# Reshaping a nanobody against a YbjN domain protein

The target is a YbjN domain-containing protein from Aureispira.

Target sequence: MIIKKISRYFQRIGIDYITDPDRQALSFDVKTPEGEWQCLVLVGNKTKDCTTKMHSGVGLYSTHPMKVPSTLRNQMAIFLMCLNSDRVFGNFELDPDSGDLHFKTYIDFENRSFSEKTVERNLLINISIMEQHLQKITTMINCA

Starting nanobody, numbered sequentially along the chain: EVQLVESGGGLVQAGGSLRLSCVASGITIENNYMAWYRQPPGNERDWVATILGEYTDEADSVKGRFTVSRDNAKNTLYLQMNSLEPEDTATYYCWDFQNQIWGQGTLVTVSS

The two are predicted to dock like this:
Amino acid sequence: MIIKKISRYFQRIGIDYITDPDRQALSFDVKTPEGEWQCLVLVGNKTKDCTTKMHSGVGLYSTHPMKVPSTLRNQMAIFLMCLNSDRVFGNFELDPDSGDLHFKTYIDFENRSFSEKTVERNLLINISIMEQHLQKITTMINCA
Amino acid sequence: EVQLVESGGGLVQAGGSLRLSCVASGITIENNYMAWYRQPPGNERDWVATILGEYTDEADSVKGRFTVSRDNAKNTLYLQMNSLEPEDTATYYCWDFQNQIWGQGTLVTVSS
Repeated sequence: MIIKKISRYFQRIGIDYITDPDRQALSFDVKTPEGEWQCLVLVGNKTKDCTTKMHSGVGLYSTHPMKVPSTLRNQMAIFLMCLNSDRVFGNFELDPDSGDLHFKTYIDFENRSFSEKTVERNLLINISIMEQHLQKITTMINCA
Repeated sequence: EVQLVESGGGLVQAGGSLRLSCVASGITIENNYMAWYRQPPGNERDWVATILGEYTDEADSVKGRFTVSRDNAKNTLYLQMNSLEPEDTATYYCWDFQNQIWGQGTLVTVSS
């Protein structure tokens, strides 16, 4: 339901996306003057080992194209926490085992109707914050 | 042919105002995620402001001074720059996410 409404919105505004084989996710590429990354839209209930229910929500994840090397992960985690402390909405995440780095924004539709305006705001914030920090993170990885 | 053309740059005194234009051709920008970037002389390119639908966001360094807007009838993106400072001196570029394109830029010089 929600994923189809997001798909219809993306089609209407001209975002080229692909569907995950399981149809629980969409992805699209963001290409800016500063760099390029993939954004993932996830709906629902595939968060393994998570006690938090996400069944009524949608997460948008801008994924940094480079994995963080294990020798840099502690330093990167502190840097990302500083960035997160400046934010009212959204947060960076770092997987300490894989080095995957994302900026996440989340929409909770529990007890409310779907809103394209809420998706628009979420998308704007998600992309702009990753763009703002993309090069600094890339430089930190390359200098490690 | 799809292109974005920035204009409206020039020399302005500190404290002054300037409005940049980005005219799109070959595409319609009404529903597009659009942004302004700038590259100060000898420095890296920085994000300035973004617009999608009715929502905008601005870099902290320009918040309250710069306003991004769009005129759909003219297929044009604007950046209104007020209270200009010498640190705002840069070449300014517009960007269109859906078409993954950007222009060649317009130079803004702010004298003290």

All structures and outcomes here are computed predictions, judged at the binding interface, and none has been measured.

## CDR1 and CDR2 at the target's helices

The first mutant, Y33W+L52Q, comes out far behind the starting design in the prediction. Originally, binder Y33 rests against target L124 and I127 and hydrogen bonds to the backbone of S128, while binder L52 sits against target E120, L123 and L124. The mutant cannot be placed reliably, so there are no new contacts to read. A bulkier ring and a polar amide may fit this largely hydrophobic patch poorly.

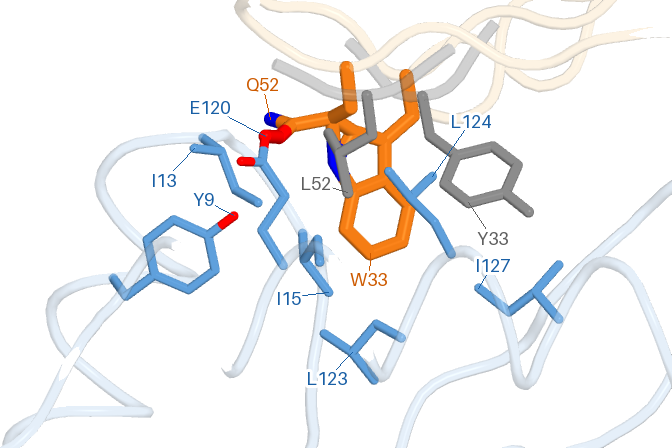
Y33W+L52Q near target Y9, I13, I15, E120, L123, L124 and I127, with old side chains gray, new ones orange and target residues blue. Dashes in these pictures mark polar contacts in a single prediction; only those that persist from model to model count as bonds in the text.

With T50Y+Q100I, predicted affinity decreases sharply. Binder T50 in CDR2 had touched target L124, and Q100 in CDR3 had leaned on target K31. Again no dependable binding mode emerges. Tyrosine may be too large for position 50, though either change could be responsible. The starting design remains the current lead.

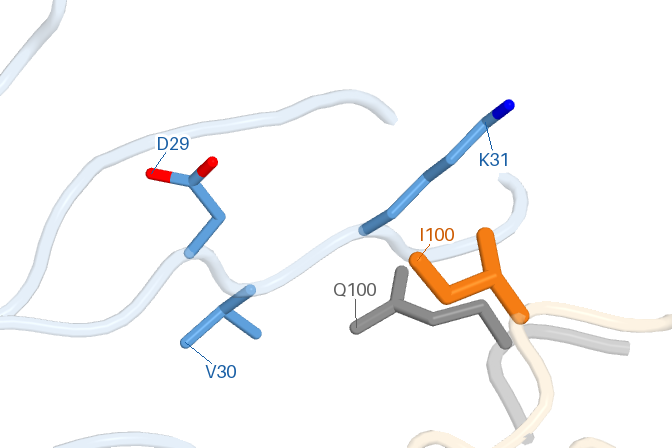
Q100I, laid onto the earlier design's pose, beside target D29, V30 and K31.

N31D+D57I comes out ahead in the prediction and becomes the current lead. In CDR2, D57 only grazed target L124 and S128, whereas I57 settles against both and reaches I129. Replacing a carboxylate with a branched hydrocarbon plausibly suits this greasy stretch of helix.

In CDR1, position 31 trades contact with target I13 for a salt bridge to R12, despite lying near the target's negative E120. Binder D60 also gains hydrogen bonding to target Q132. Neither change can be credited alone.

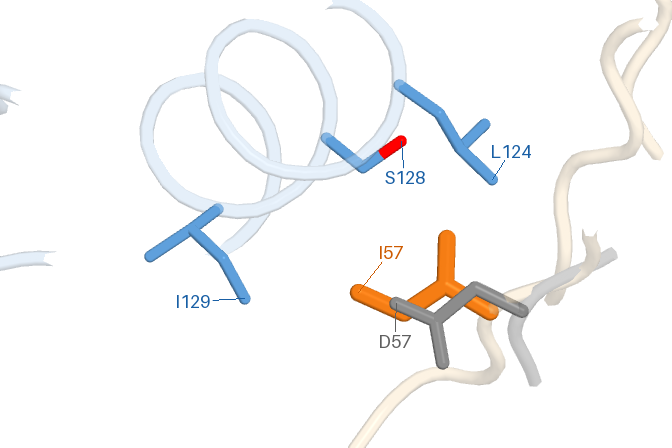
D57I beside target L124, S128 and I129.

## CDR2 at the charged end of the helix

Predicted affinity decreases with D31T+Y55I. Binder T31 gives up the salt bridge to target R12. Binder Y55 had covered target K117, E120 and R121, but isoleucine keeps only R121 and shifts toward L124. A broad ring may cover these long charged side chains better, although the lost salt bridge could matter as much.

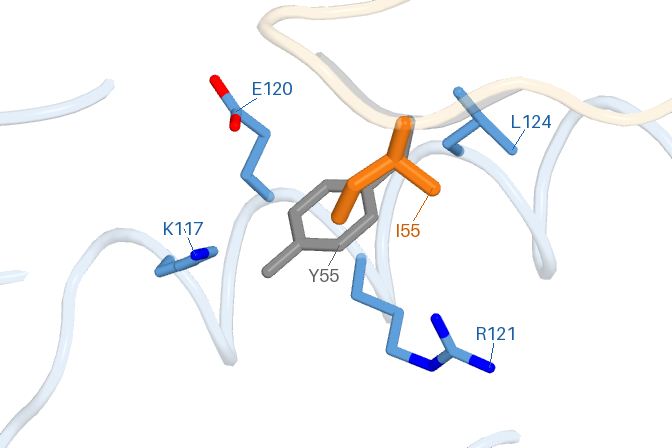
Y55I with target K117, E120, R121 and L124.

L52F+Y55F comes out behind the current lead in the prediction. Binder F52 touches the same target residues as leucine did, so its bulk finds no new partner. Binder F55, lacking the hydroxyl, loses target K117, and the salt bridge from binder D31 to target R12 also disappears. These losses suggest a small shift in how the nanobody sits.

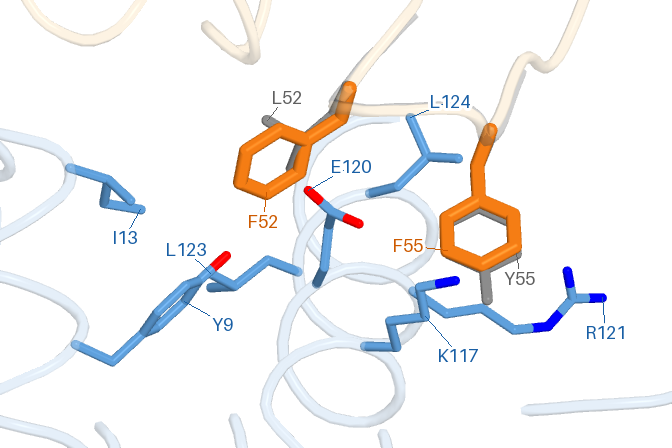
L52F+Y55F among target Y9, I13, K117, E120, R121, L123 and L124.

For Y33F+Y55W+F97Y, predicted affinity increases greatly, and all three changes carry forward. Binder W55 still lies against target E120 and R121, and its indole NH can now hydrogen bond to the backbone of K117. Binder F33 gives up a hydrogen bond to target S128 but adds L123 to its contacts with L124 and I127, while binder I57 picks up target I125.

In CDR3, Y97 loses the contact F97 had with target V30 and merely brushes K31. The helix contacts therefore look like the likelier source of the gain, but the changes are not tested separately.

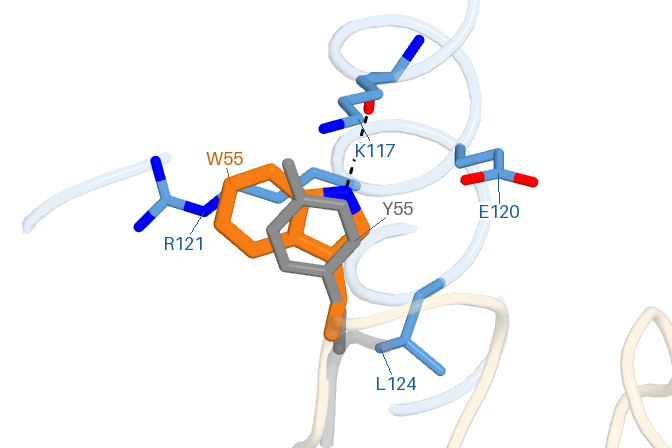
Y55W with target K117, E120, R121 and L124.

## The hydrophobic patch and the strand beside CDR3

L52E+Y97K falls far behind in the prediction. Binder L52 had nestled against target E120 and L124, while binder Y97 skimmed target K31. The mutant's placement is too uncertain to interpret. Repulsion is a reasonable guess, since each new side chain would meet a target residue of its own charge.

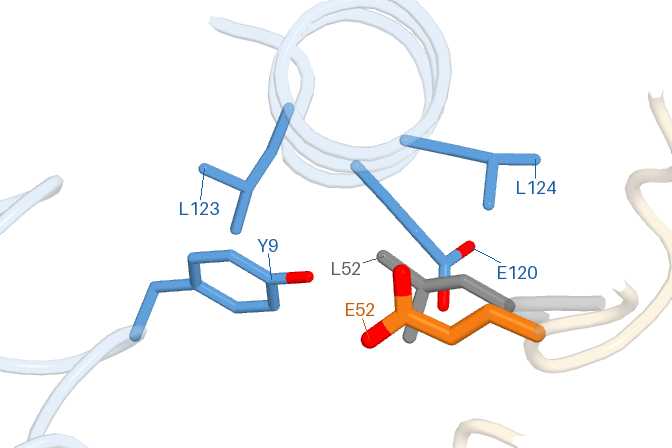
L52E near target Y9, E120, L123 and L124.

With T50S+N99S, predicted affinity increases, making this the current lead. The contacts do not explain why. Binder S50 touches target L124 more lightly than threonine did, and position 99 in CDR3 has no lasting contact before or after. Binder Q98 gains contact with target G14 but loses its hydrogen bond to the I13 backbone, and binder D31 loses its salt bridge.

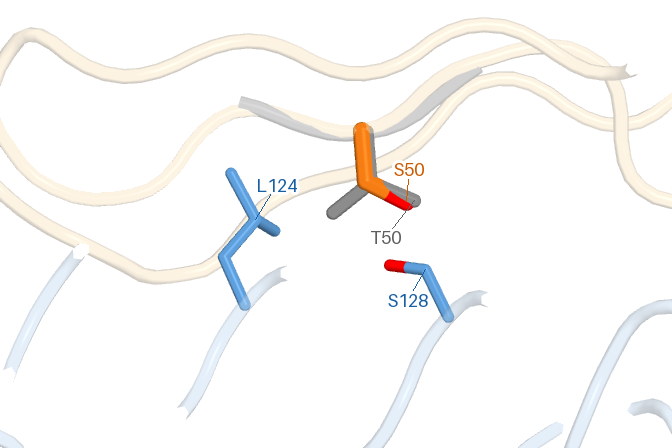
T50S beside target L124 and S128.

L52Y+W95Y+Y97I brings a large decrease in predicted affinity. New hydrogen bonds do form, from binder Y52 to target Y9 and from binder Y95 to the target's K31 backbone. However, Y97 in the current lead bonds to the backbone of target D29, which an isoleucine side chain cannot do, and binder Q100 loses its own bond to the K31 backbone. The new bonds may not make up for a disturbed CDR3 or extra bulk at position 52.

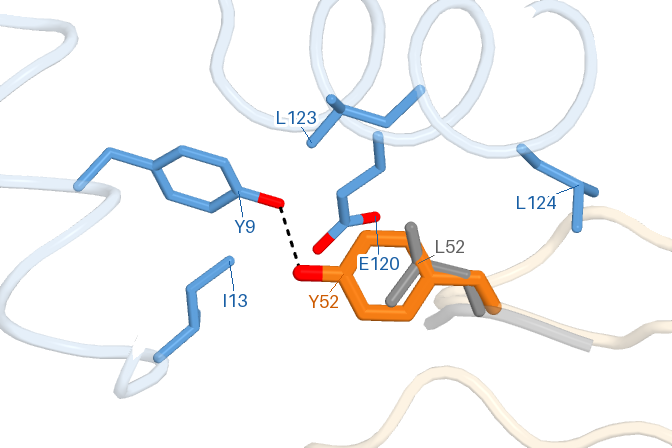
L52Y among target Y9, I13, E120, L123 and L124.

## Polar contacts around the patch

W55E+Q98I leaves predicted affinity about the same, so the current lead stays. Binder E55 swaps the hydrogen bond to the target's K117 backbone for a salt bridge with R121, while sitting near the like-charged E120. Binder I98 keeps target G14 and adds I15. Gains and losses may cancel, which suggests that a ring is not the only option at position 55.

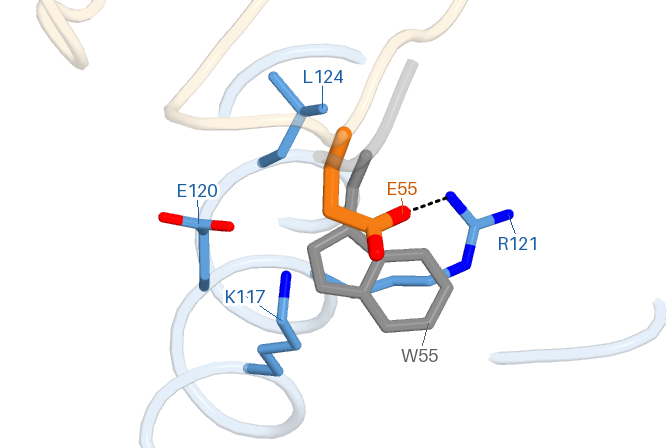
W55E with target K117, E120, R121 and L124.

The prediction puts F33Y+Y97K behind the current lead. Binder Y33 regains its hydrogen bond to target S128, but binder K97 loses the bond to the target's D29 backbone and only grazes V30 and K31. Trading that bond for a positive charge near another lysine is a plausible cost, though the restored hydroxyl could also contribute.

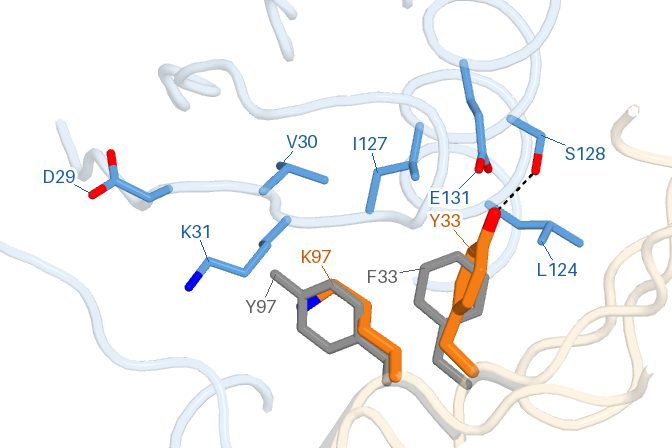
F33Y+Y97K with target D29, V30, K31, L124, I127, S128 and E131.

D31I+E54D comes out about level in the prediction and is not kept. Binder D31 has no stable partner in the current lead, and isoleucine there finds target I13. In CDR2, the shorter D54 retains the salt bridge to target K117 but no longer packs against it. A small gain may offset a small loss.

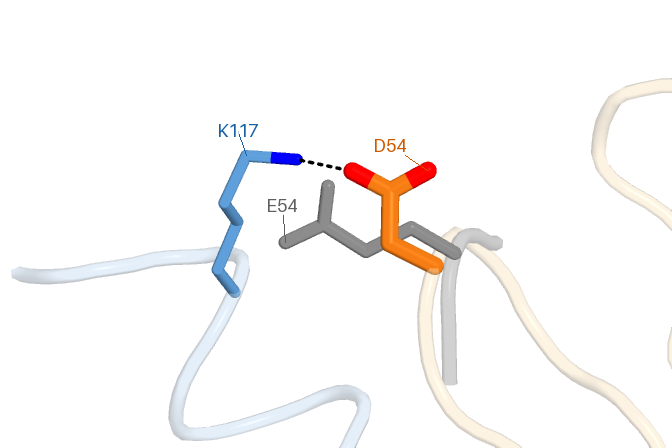
E54D beside target K117.

Predicted affinity is essentially unchanged by D31S+F33L+E54D, and the current lead stands. Binder S31 just brushes target I13, and binder D54 again holds the salt bridge to target K117. Binder L33 makes much lighter contact with target L124 and I127 than phenylalanine did. The contacts do not show why this looser fit is tolerated.

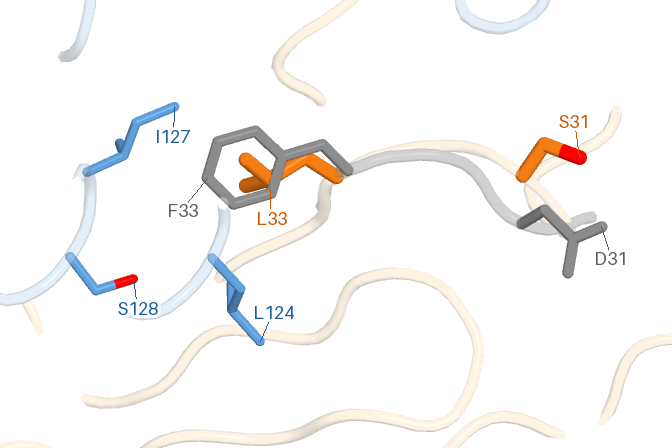
F33L+D31S with target L124, I127 and S128.

## CDR2 and the neighboring framework

S50Y+A59H lands far behind in the prediction. Where serine skimmed target L124 and S128, binder Y50 presses on target S128 and E131 and hydrogen bonds to E131. Binder H59 loses alanine's faint contact with target Q132.

Meanwhile, framework Y37 stops packing against target E131, and framework W47 loses both its contact with target S128 and its backbone hydrogen bond to E34. The tyrosine may be crowding out its own neighbors, which would also fit the result for T50Y+Q100I.

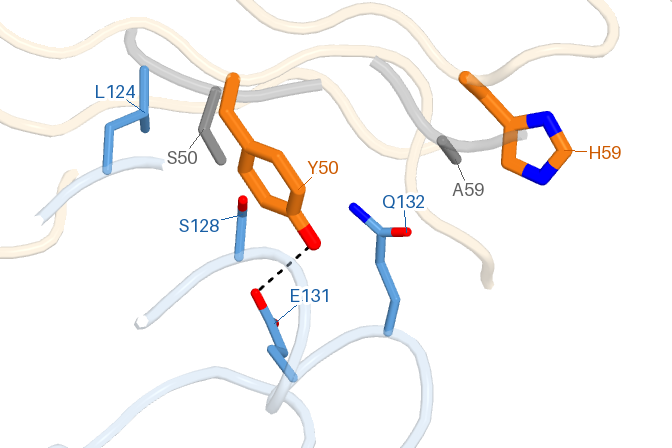
S50Y+A59H near target L124, S128, E131 and Q132.

With I51R+T56F, predicted affinity holds about steady, and neither change is kept. Both CDR2 positions have only glancing contact with target L124, before and after. Their side chains probably point away from the interface, leaving room for larger replacements.

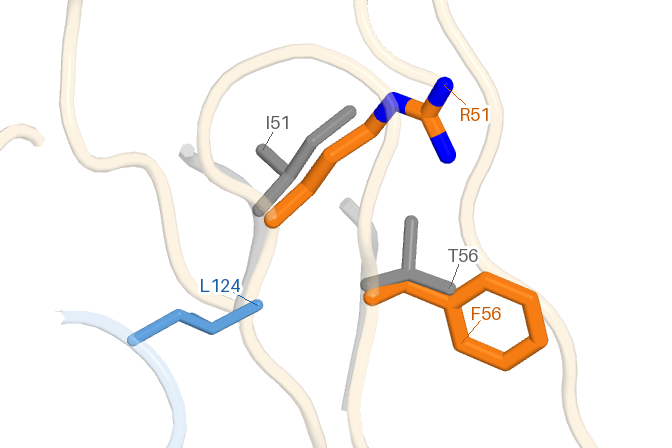
I51R+T56F beside target L124.

## What this target wants from a binder

The best design carries N31D+Y33F+T50S+Y55W+D57I+F97Y+N99S. It comes out far ahead of the start in the prediction, with a confidently modelled interface.

Final sequence: EVQLVESGGGLVQAGGSLRLSCVASGITIEDNFMAWYRQPPGNERDWVASILGEWTIEADSVKGRFTVSRDNAKNTLYLQMNSLEPEDTATYYCWDYQSQIWGQGTLVTVSS

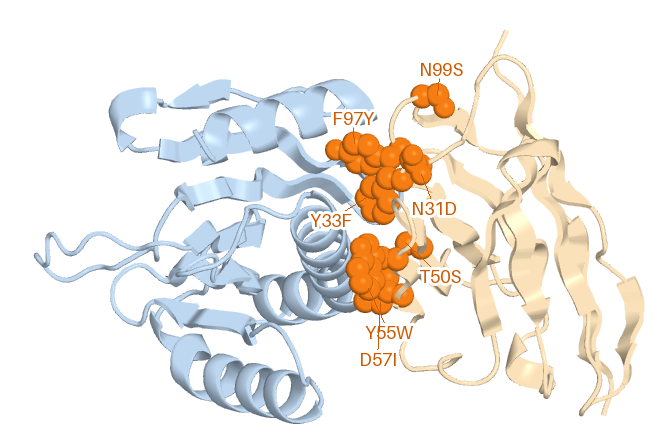
The whole final complex, with the target pale blue, the binder pale orange and side chains that differ from the start as orange spheres.

The predictions favor hydrophobic cover for the target helix around L124, supplied by binder F33, L52 and I57, with a small residue at position 50. At the helix's charged end, they favor an acid at binder position 54 to pair with target K117. Binder position 55 appears to suit a side chain that can both pack and make a polar contact, as tryptophan does.

Along the target's strand and the loop after it, binder Y97 and Q100 offer hydrogen bonds to the backbone, while the rings of binder Y37, W95 and W102 gather around target P33. Framework Y37, W47 and D60 also hold target E131 and Q132, and D60 pairs with target R87. Binder positions 31, 51 and 56 look more permissive.

The predictions argue against tyrosine at binder position 50, tryptophan at 33, polar or aromatic replacements for L52, and lysine or isoleucine at 97. Each of these came with other changes, so the individual preferences are inferences. More broadly, the predictions favor preserving the existing fit over adding a hydrogen bond that displaces neighboring contacts.